# Tuning a nanobody against a UPF0033 domain protein

The target is a UPF0033 domain-containing protein from Streptomycetaceae: MTAAGEADITVDGTGLLCVTLLLGLRAAIEDAAPGTHVHVMATDPAAPLDLPAWCHMTGHHYLGPVPNTAEPPVYALRLTTDARPTHPDAPWHTTEPSAGRREFT

The starting binder is a nanobody: QVQLVESGGGVVQPGRSLRLSCAASGFTIINPYTGWYRQAPGKQRELVASIRGARGRTNYADSVKGRFTISRDNSKNTMYLQMNSLKPEDTAVYYCAREKTFIGGDYPKADYWGQGTQVTVSS

Modelled complex:
């Protein structure tokens, strides 16, 4: 059981706009299992709005800002079983889940 | 307490095989990603192979592809590197590493390293 203060994966988005940050977040978690605890370091002022919205769209659980982080702010989320991946070039567009078995020829 | 312990290194002749083991404690090897790196004398440390996620997606450096196989045993929390057809150029200290942080999402940064195990391939 991972405590809320410990992450399995950290995405360092320092200095990135949220569009770029979310593309990086997709890449970092592509192979991660459901239940993985992720910390996102983000300096874009939009991050506290965009991260919860992105989690709502994809189905991941947004856990909120990590206490006592501000340089840079850190935000937590937890990966879910049925979340939808986003397009590699379009962070606000979901795709079919990557399970593959349901996306035959 | 996070620990990574490598074993299985040694001195072997070219063309022979070795199997390295990396026993992990303090985390499960599925959640953060893990990989094998090596550092030859006078060279920078380089990624050799990685295994990522519950599905175990693997990546290999071009120099070892087809000769080395990364695997893991999740019940033993242990990662392996099977090294076949060893060449003198494979001589290096081999390290296992945990890749927890991703710079911009694309560039993994290892946050824990094992002590390393020496592999020497010479006649």
């Amino acid at each position: 059981m991972t405590a809320a203060g410990e992450a399995d994966i950290t995405v360092d988005g320092t200095g990135l706009l949220c569009v770029t940050l979310l593309l990086g977040l997709r890449a970092a978690i592509e192979d991660a299992a459901p239940g993985t605890h992720v910390h996102v370091m983000a300096t874009d002022p939009a991050a506290p709005l965009d991260l919860p919205a992105w989690c709502h769209m994809t189905g991941h659980h947004y856990l909120g800002p990590v206490p006592n982080t501000a340089e840079p702010p850190v935000y937590a989320l937890r990966l879910t079983t049925d979340a939808r991946p986003t397009h590699p070039d379009a962070p606000w567009h979901t795709t079919e889940p990557s399970a593959g078995r349901r996306e035959f020829t | 307490q996070v620990q990574l312990v490598e074993s299985g290194g040694g001195v072997v002749q070219p063309g022979r095989s070795l199997r390295l083991s990396c026993a992990a404690s303090g985390f499960t090897i599925i959640n953060p990603y893990t990989g094998w790196y090596r550092q030859a004398p006078g060279k920078q440390r380089e990624l050799v192979a990685s295994i990522r996620g519950a599905r175990g997606r693997t990546n290999y450096a071009d120099s070892v592809k087809g000769r080395f196989t990364i695997s893991r045993d999740n019940s033993k929390n242990t990662m392996y590197l099977q090294m076949n057809s060893l060449k003198p150029e494979d001589t290096a200290v081999y390290y296992c590493a945990r890749e927890k942080t991703f710079i911009g999402g694309d560039y993994p940064k290892a946050d824990y390293w094992g002590q390393g195990t020496q592999v020497t391939v010479s006649s």

The site spans a target strand from Ile9 to Asp12, a helix carrying Ala27, Ala28 and Glu30, and neighbouring loops containing Asp8 and Asp31. The nanobody's third binding loop, CDR3, pairs with the strand, while CDR1 and CDR2 meet near Asp31. Numbering is sequential along each chain and follows no antibody scheme.

Every structure and change in binding here is computed, not measured.

## 1. Alanine 54 to leucine

Ala54, in CDR2, grazes the target's Asp31 and Ala33. Under this mutation, predicted affinity hardly moves. Leucine rests against Ala33 and forms a backbone hydrogen bond with Asp31, apparently to little benefit, so alanine stays.

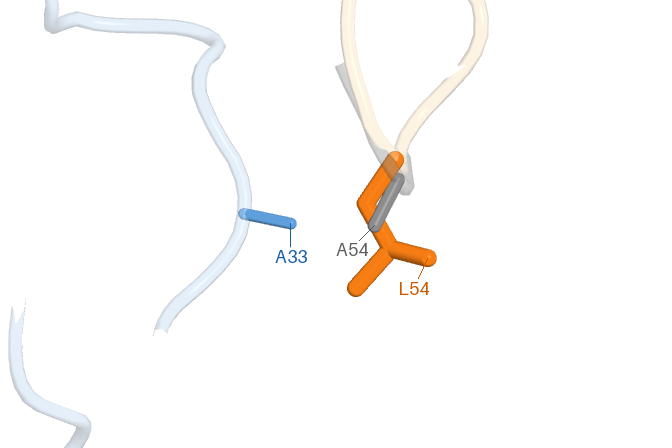
Alanine 54 (gray) to leucine (orange), beside the target's Ala33 (blue). Throughout, dashed lines are the polar contacts of just the one model drawn; the text goes by what most predictions agree on, which may be fewer bonds.

## 2. Aspartate 106 to leucine

Asp106, in CDR3, brushes the target's Ala27. The prediction is that leucine strengthens binding, and it is carried forward. Contact with Ala27 remains marginal, so the benefit may come from removing a negative charge near an acidic site.

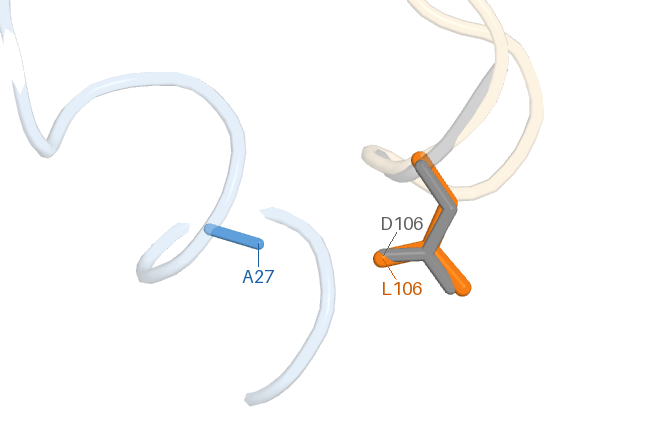
Aspartate 106 to leucine, beside the target's Ala27.

## 3. Phenylalanine 102 to leucine, glycine 104 to valine

In CDR3, Phe102 lies against target Ile9 and Ala28 and pairs backbones with Thr10 and Asp12. Gly104 extends that pairing at Asp12. With these mutations, predicted binding gets far worse, and no reliable pose emerges. A lost ring or a branched side chain crowding the strand could be responsible.

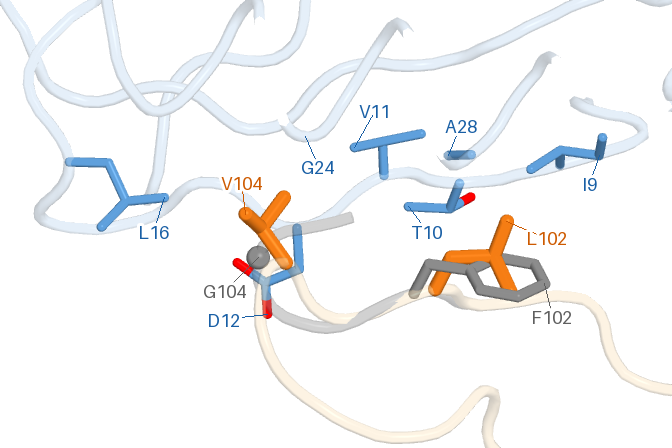
Phenylalanine 102 to leucine and glycine 104 to valine, near target Ile9 to Asp12 and Ala28.

## 4. Tyrosine 33 to leucine, lysine 100 to glutamate

Tyr33, in CDR1, touches target Ile9 and Asp31 and hydrogen-bonds to the Ala28 and Ala32 backbone. Lys100, in CDR3, bonds to the target backbone at Ala7 and Thr10 and leans on Asp8.

This variant is predicted to bind far less tightly than the best design so far. Its placement is uncertain, but glutamate beside Asp8 plausibly causes repulsion.

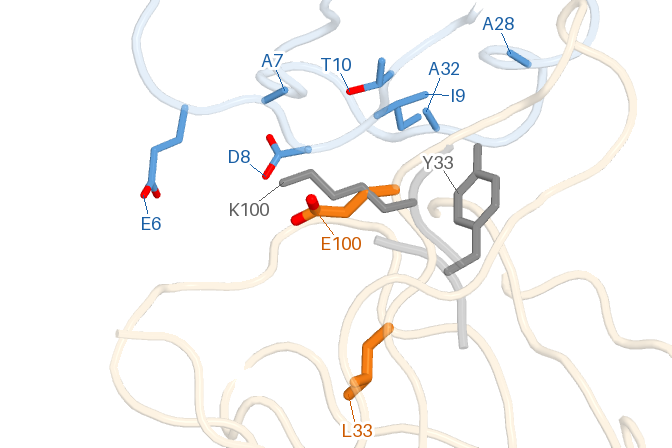
Tyrosine 33 to leucine and lysine 100 to glutamate, near target Glu6 to Thr10, Ala28 and Ala32.

## 5. Arginine 55 to lysine

Arg55, in CDR2, has no lasting target contact. What lysine produces is essentially unaltered predicted binding, so arginine stays. Lysine preserves the charge and also finds no partner, while the binder's Tyr33 adds contacts with target Asp31 and Ala32 to no evident effect.

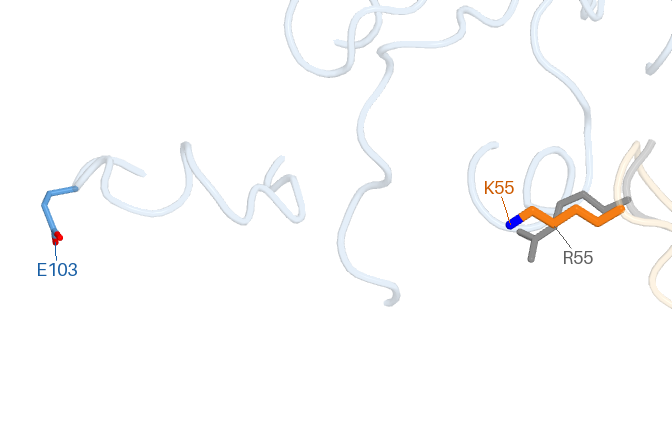
Arginine 55 to lysine, with the target's Glu103.

## 6. Arginine 57 to threonine, threonine 101 to histidine

Arg57, in CDR2, forms salt bridges with target Glu30 and Asp31, and CDR3's Thr101 sits against target Thr10. Under these mutations, computed affinity falls sharply. No dependable pose results, perhaps because the charge pairing is gone or histidine fits poorly along the strand.

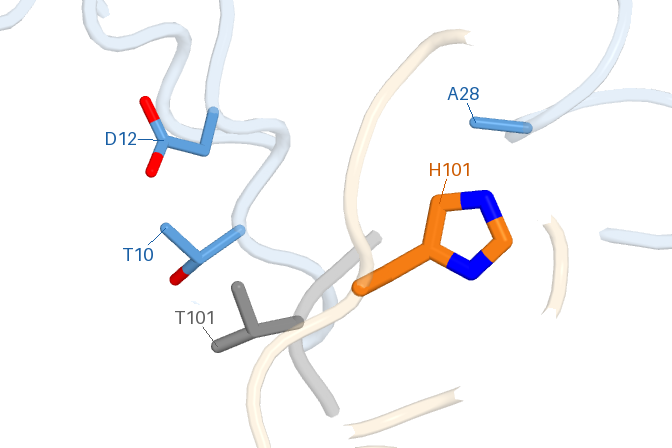
Threonine 101 to histidine, near target Thr10, Asp12 and Ala28.

## 7. Glycine 53 to aspartate, threonine 101 to isoleucine

Gly53, in CDR2, just reaches target Asp31, while Thr101 contacts target Thr10. The expectation is that this pair greatly weakens binding. The modelled complex is unreliable. Aspartate may repel Asp31, though losing the binder's Thr101, as in the previous variant, may also matter.

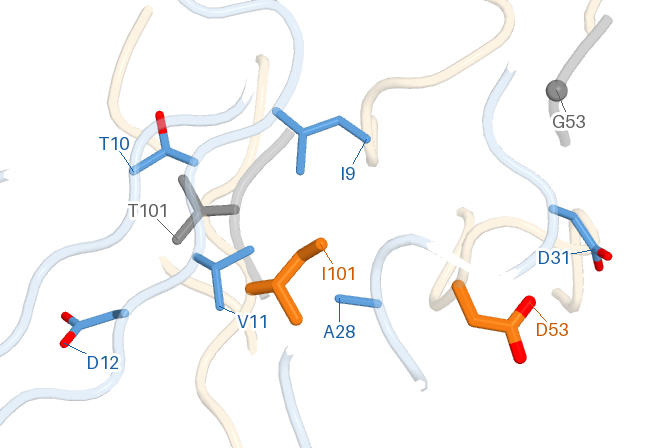
Glycine 53 to aspartate and threonine 101 to isoleucine, near target Thr10 and Asp31.

## 8. Arginine 57 to tyrosine, glycine 105 to proline

Arg57 pairs with target Glu30 and Asp31, and CDR3's Gly105 skims target Val11, Gly24, Ala27 and Ala28. When it comes to this variant, predicted binding gets much worse, with no trustworthy pose. Tyrosine cannot form salt bridges and proline restricts the backbone, so either could contribute.

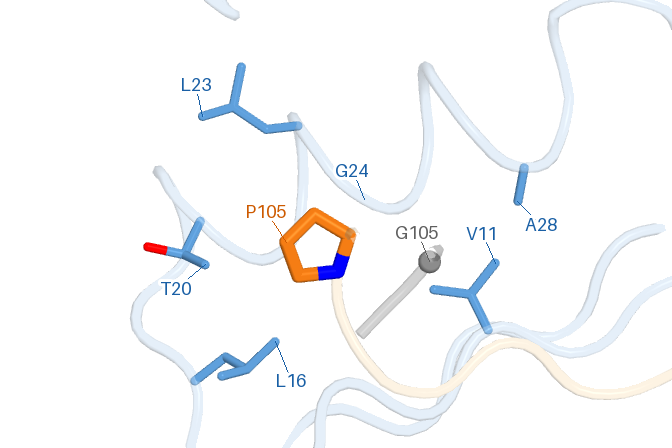
Glycine 105 to proline, near target Val11, Gly24 and Ala28.

## 9. Glycine 104 to isoleucine

Gly104 shares a backbone hydrogen bond with target Asp12. The isoleucine variant is predicted to bind less tightly than the best design so far. It keeps that bond and adds packing against target Val11, Asp12, Leu16, Leu21 and Gly24. Crowding or backbone strain may outweigh the extra contact.

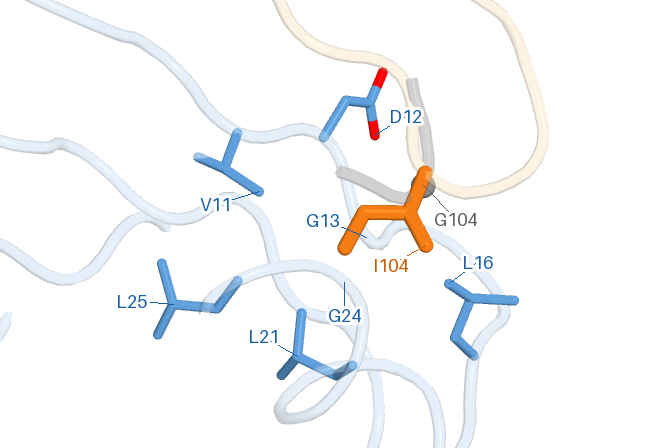
Glycine 104 to isoleucine, among target Val11, Asp12, Leu16, Leu21 and Gly24.

## 10. Asparagine 31 to threonine, arginine 57 to lysine

The binder's Asn31, in CDR1, rests on target Asp8, and Arg57 bridges to target Glu30 and Asp31. These mutations produce about the same predicted binding and are not kept. Threonine still meets Asp8, but lysine only grazes Asp31, suggesting that those salt bridges are dispensable, at least while a positive charge remains.

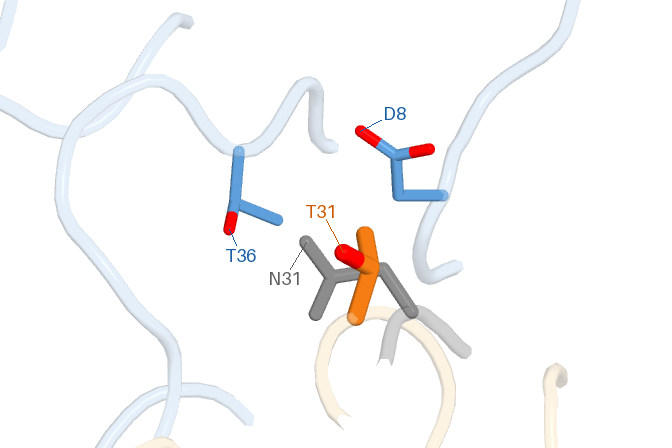
Asparagine 31 to threonine, near target Asp8 and Thr36.

## 11. Tyrosine 33 to arginine, alanine 54 to leucine

Tyr33 contacts target Ile9, Ala28, Asp31 and Ala32, while Ala54 brushes target Asp31 and Ala33. Under this pair, predicted affinity rises, and both mutations are kept.

Arg33 has no steady partner, Leu54 repeats its contacts from variant 1, and the binder's Arg52 gains a hydrogen bond to the target's Ala28 backbone. Leucine alone made little difference earlier, so arginine may help through its charge, by making room for Arg52, or in concert with leucine.

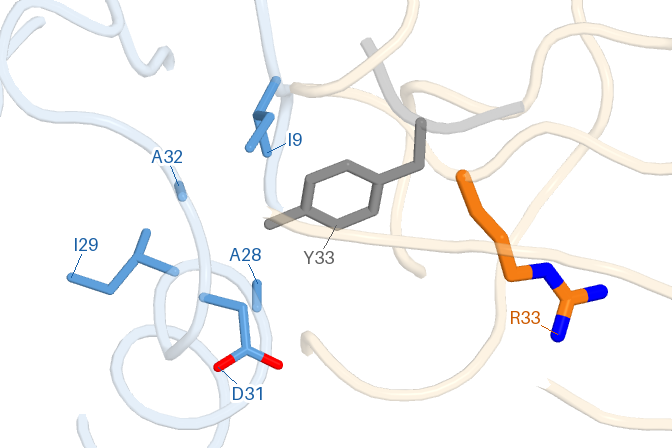
Tyrosine 33 to arginine, near target Ile9, Ala28, Asp31 and Ala32.

## 12. Arginine 55 to lysine, leucine 106 to aspartate

Arg55 now forms a salt bridge with target Asp31, and Leu106 lightly touches target Ala27. The prediction is that these mutations weaken binding severely, leaving the pose unresolved. Restoring aspartate undoes an earlier gain, and lysine may be less harmless now that position 55 has a partner.

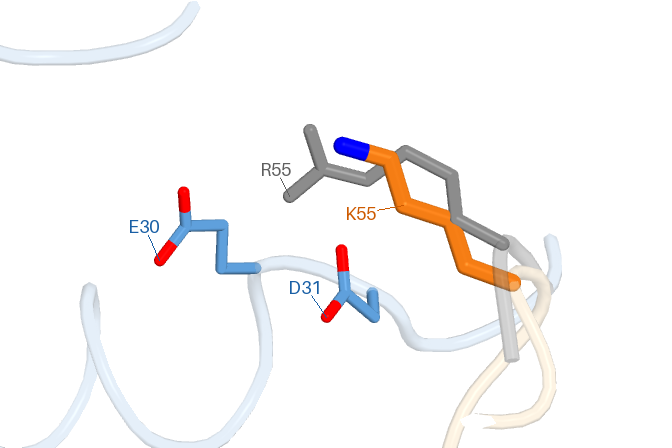
Arginine 55 to lysine, near target Glu30 and Asp31.

## 13. Threonine 34 to methionine, glutamate 99 to serine

Neither CDR1's Thr34 nor CDR3's Glu99 consistently touches the target. With these mutations, modelled binding gets better, and both are carried forward.

The new residues make no steady contact either. However, the binder's Leu54 and Arg55 gain hydrogen bonds from their backbones to target Asp31, which loses its salt bridge with Arg57. The effect seems indirect, perhaps through loop shape or reduced negative charge.

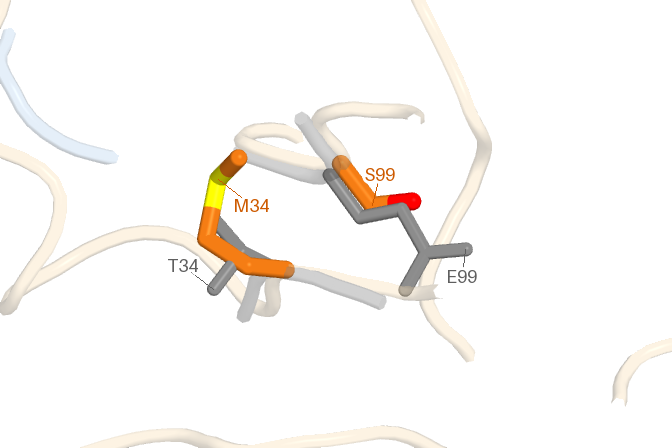
Threonine 34 to methionine and glutamate 99 to serine, with no target residue close enough to draw.

## 14. Arginine 55 to asparagine, lysine 100 to glutamine

Arg55 lies against target Asp31 and bonds to it, while Lys100 bonds to target Ala7 and Thr10. This variant is expected to bind less tightly than the best design so far.

Glutamine preserves lysine's bonds, but Asp31 loses its backbone partners at binder positions 54 and 55 and pairs with Arg57 again. That rearrangement, or the reduced positive charge, could explain the decline.

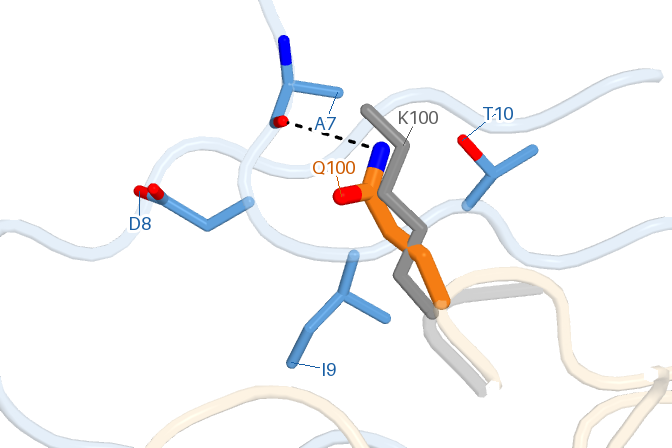
Lysine 100 to glutamine, along target Ala7 to Thr10.

## 15. Arginine 52 to glutamine, isoleucine 103 to phenylalanine

Arg52, in CDR2, bonds to the target's Ala28 backbone, and CDR3's Ile103 rests on target Asp12. What this pair produces is far weaker predicted binding.

Phenylalanine still meets Asp12, but glutamine scarcely reaches Ala28, and the Asp31 bonds gained in variant 13 disappear. This points toward a loosened CDR2, without ruling out the phenylalanine.

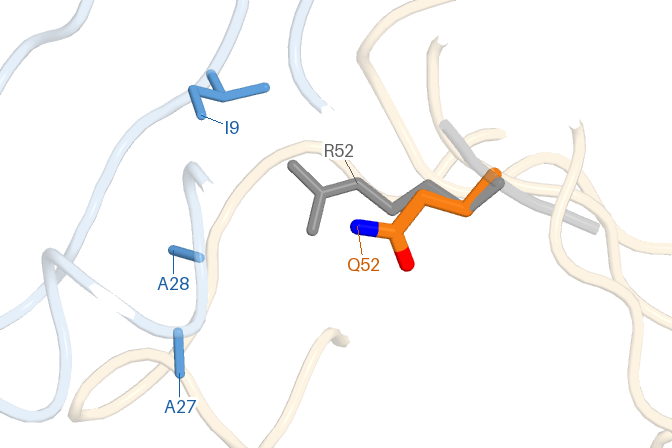
Arginine 52 to glutamine, near target Ile9, Ala27 and Ala28.

## 16. Arginine 52 to asparagine, arginine 55 to lysine

These arginines hold target Ala28 and Asp31, respectively. Under the two mutations, computed affinity drops steeply. Both replacements merely brush Asp31, Leu54 loses part of its hold, and the binder's Asn31 loses a hydrogen bond to target Thr36. Shortening Arg52 is again a likely cause, though it is never tested alone.

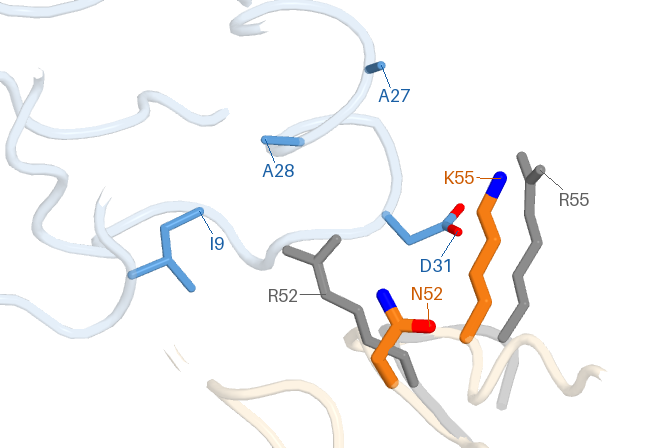
Arginine 52 to asparagine and arginine 55 to lysine, near target Ala28 and Asp31.

## What this target wants

The best design overall is variant 13, predicted to bind far better than the start. It carries Arg33, Met34, Leu54, Ser99 and Leu106: QVQLVESGGGVVQPGRSLRLSCAASGFTIINPRMGWYRQAPGKQRELVASIRGLRGRTNYADSVKGRFTISRDNSKNTMYLQMNSLKPEDTAVYYCARSKTFIGGLYPKADYWGQGTQVTVSS

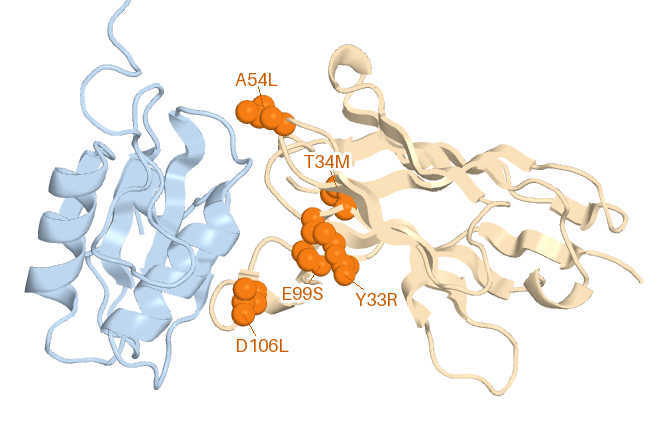
The final complex, with the target pale blue, the binder pale orange and side chains that differ from the start as orange spheres.

The predictions favor a CDR3 whose backbone pairs with target Thr10 and Asp12. Its preferred residues are a positive Lys100, a compact Thr101, an aromatic Phe102 against target Ile9, an aliphatic Ile103, and glycines at 104 and 105. Of these, only Gly104 is tested alone.

In CDR2, they favor a long Arg52 reaching the target's Ala28 backbone, Leu54 and Arg55 holding target Asp31, and a positive residue at 57 near target Glu30. In CDR1, a polar Asn31 bonds to target Ala33 and Thr36.

They argue against bulk at binder position 104, shorter residues at 52 and added acidic residues in the loops. Every predicted improvement makes the binder's net charge more positive, so this acidic site appears to reward complementary charge even from residues that hardly touch it.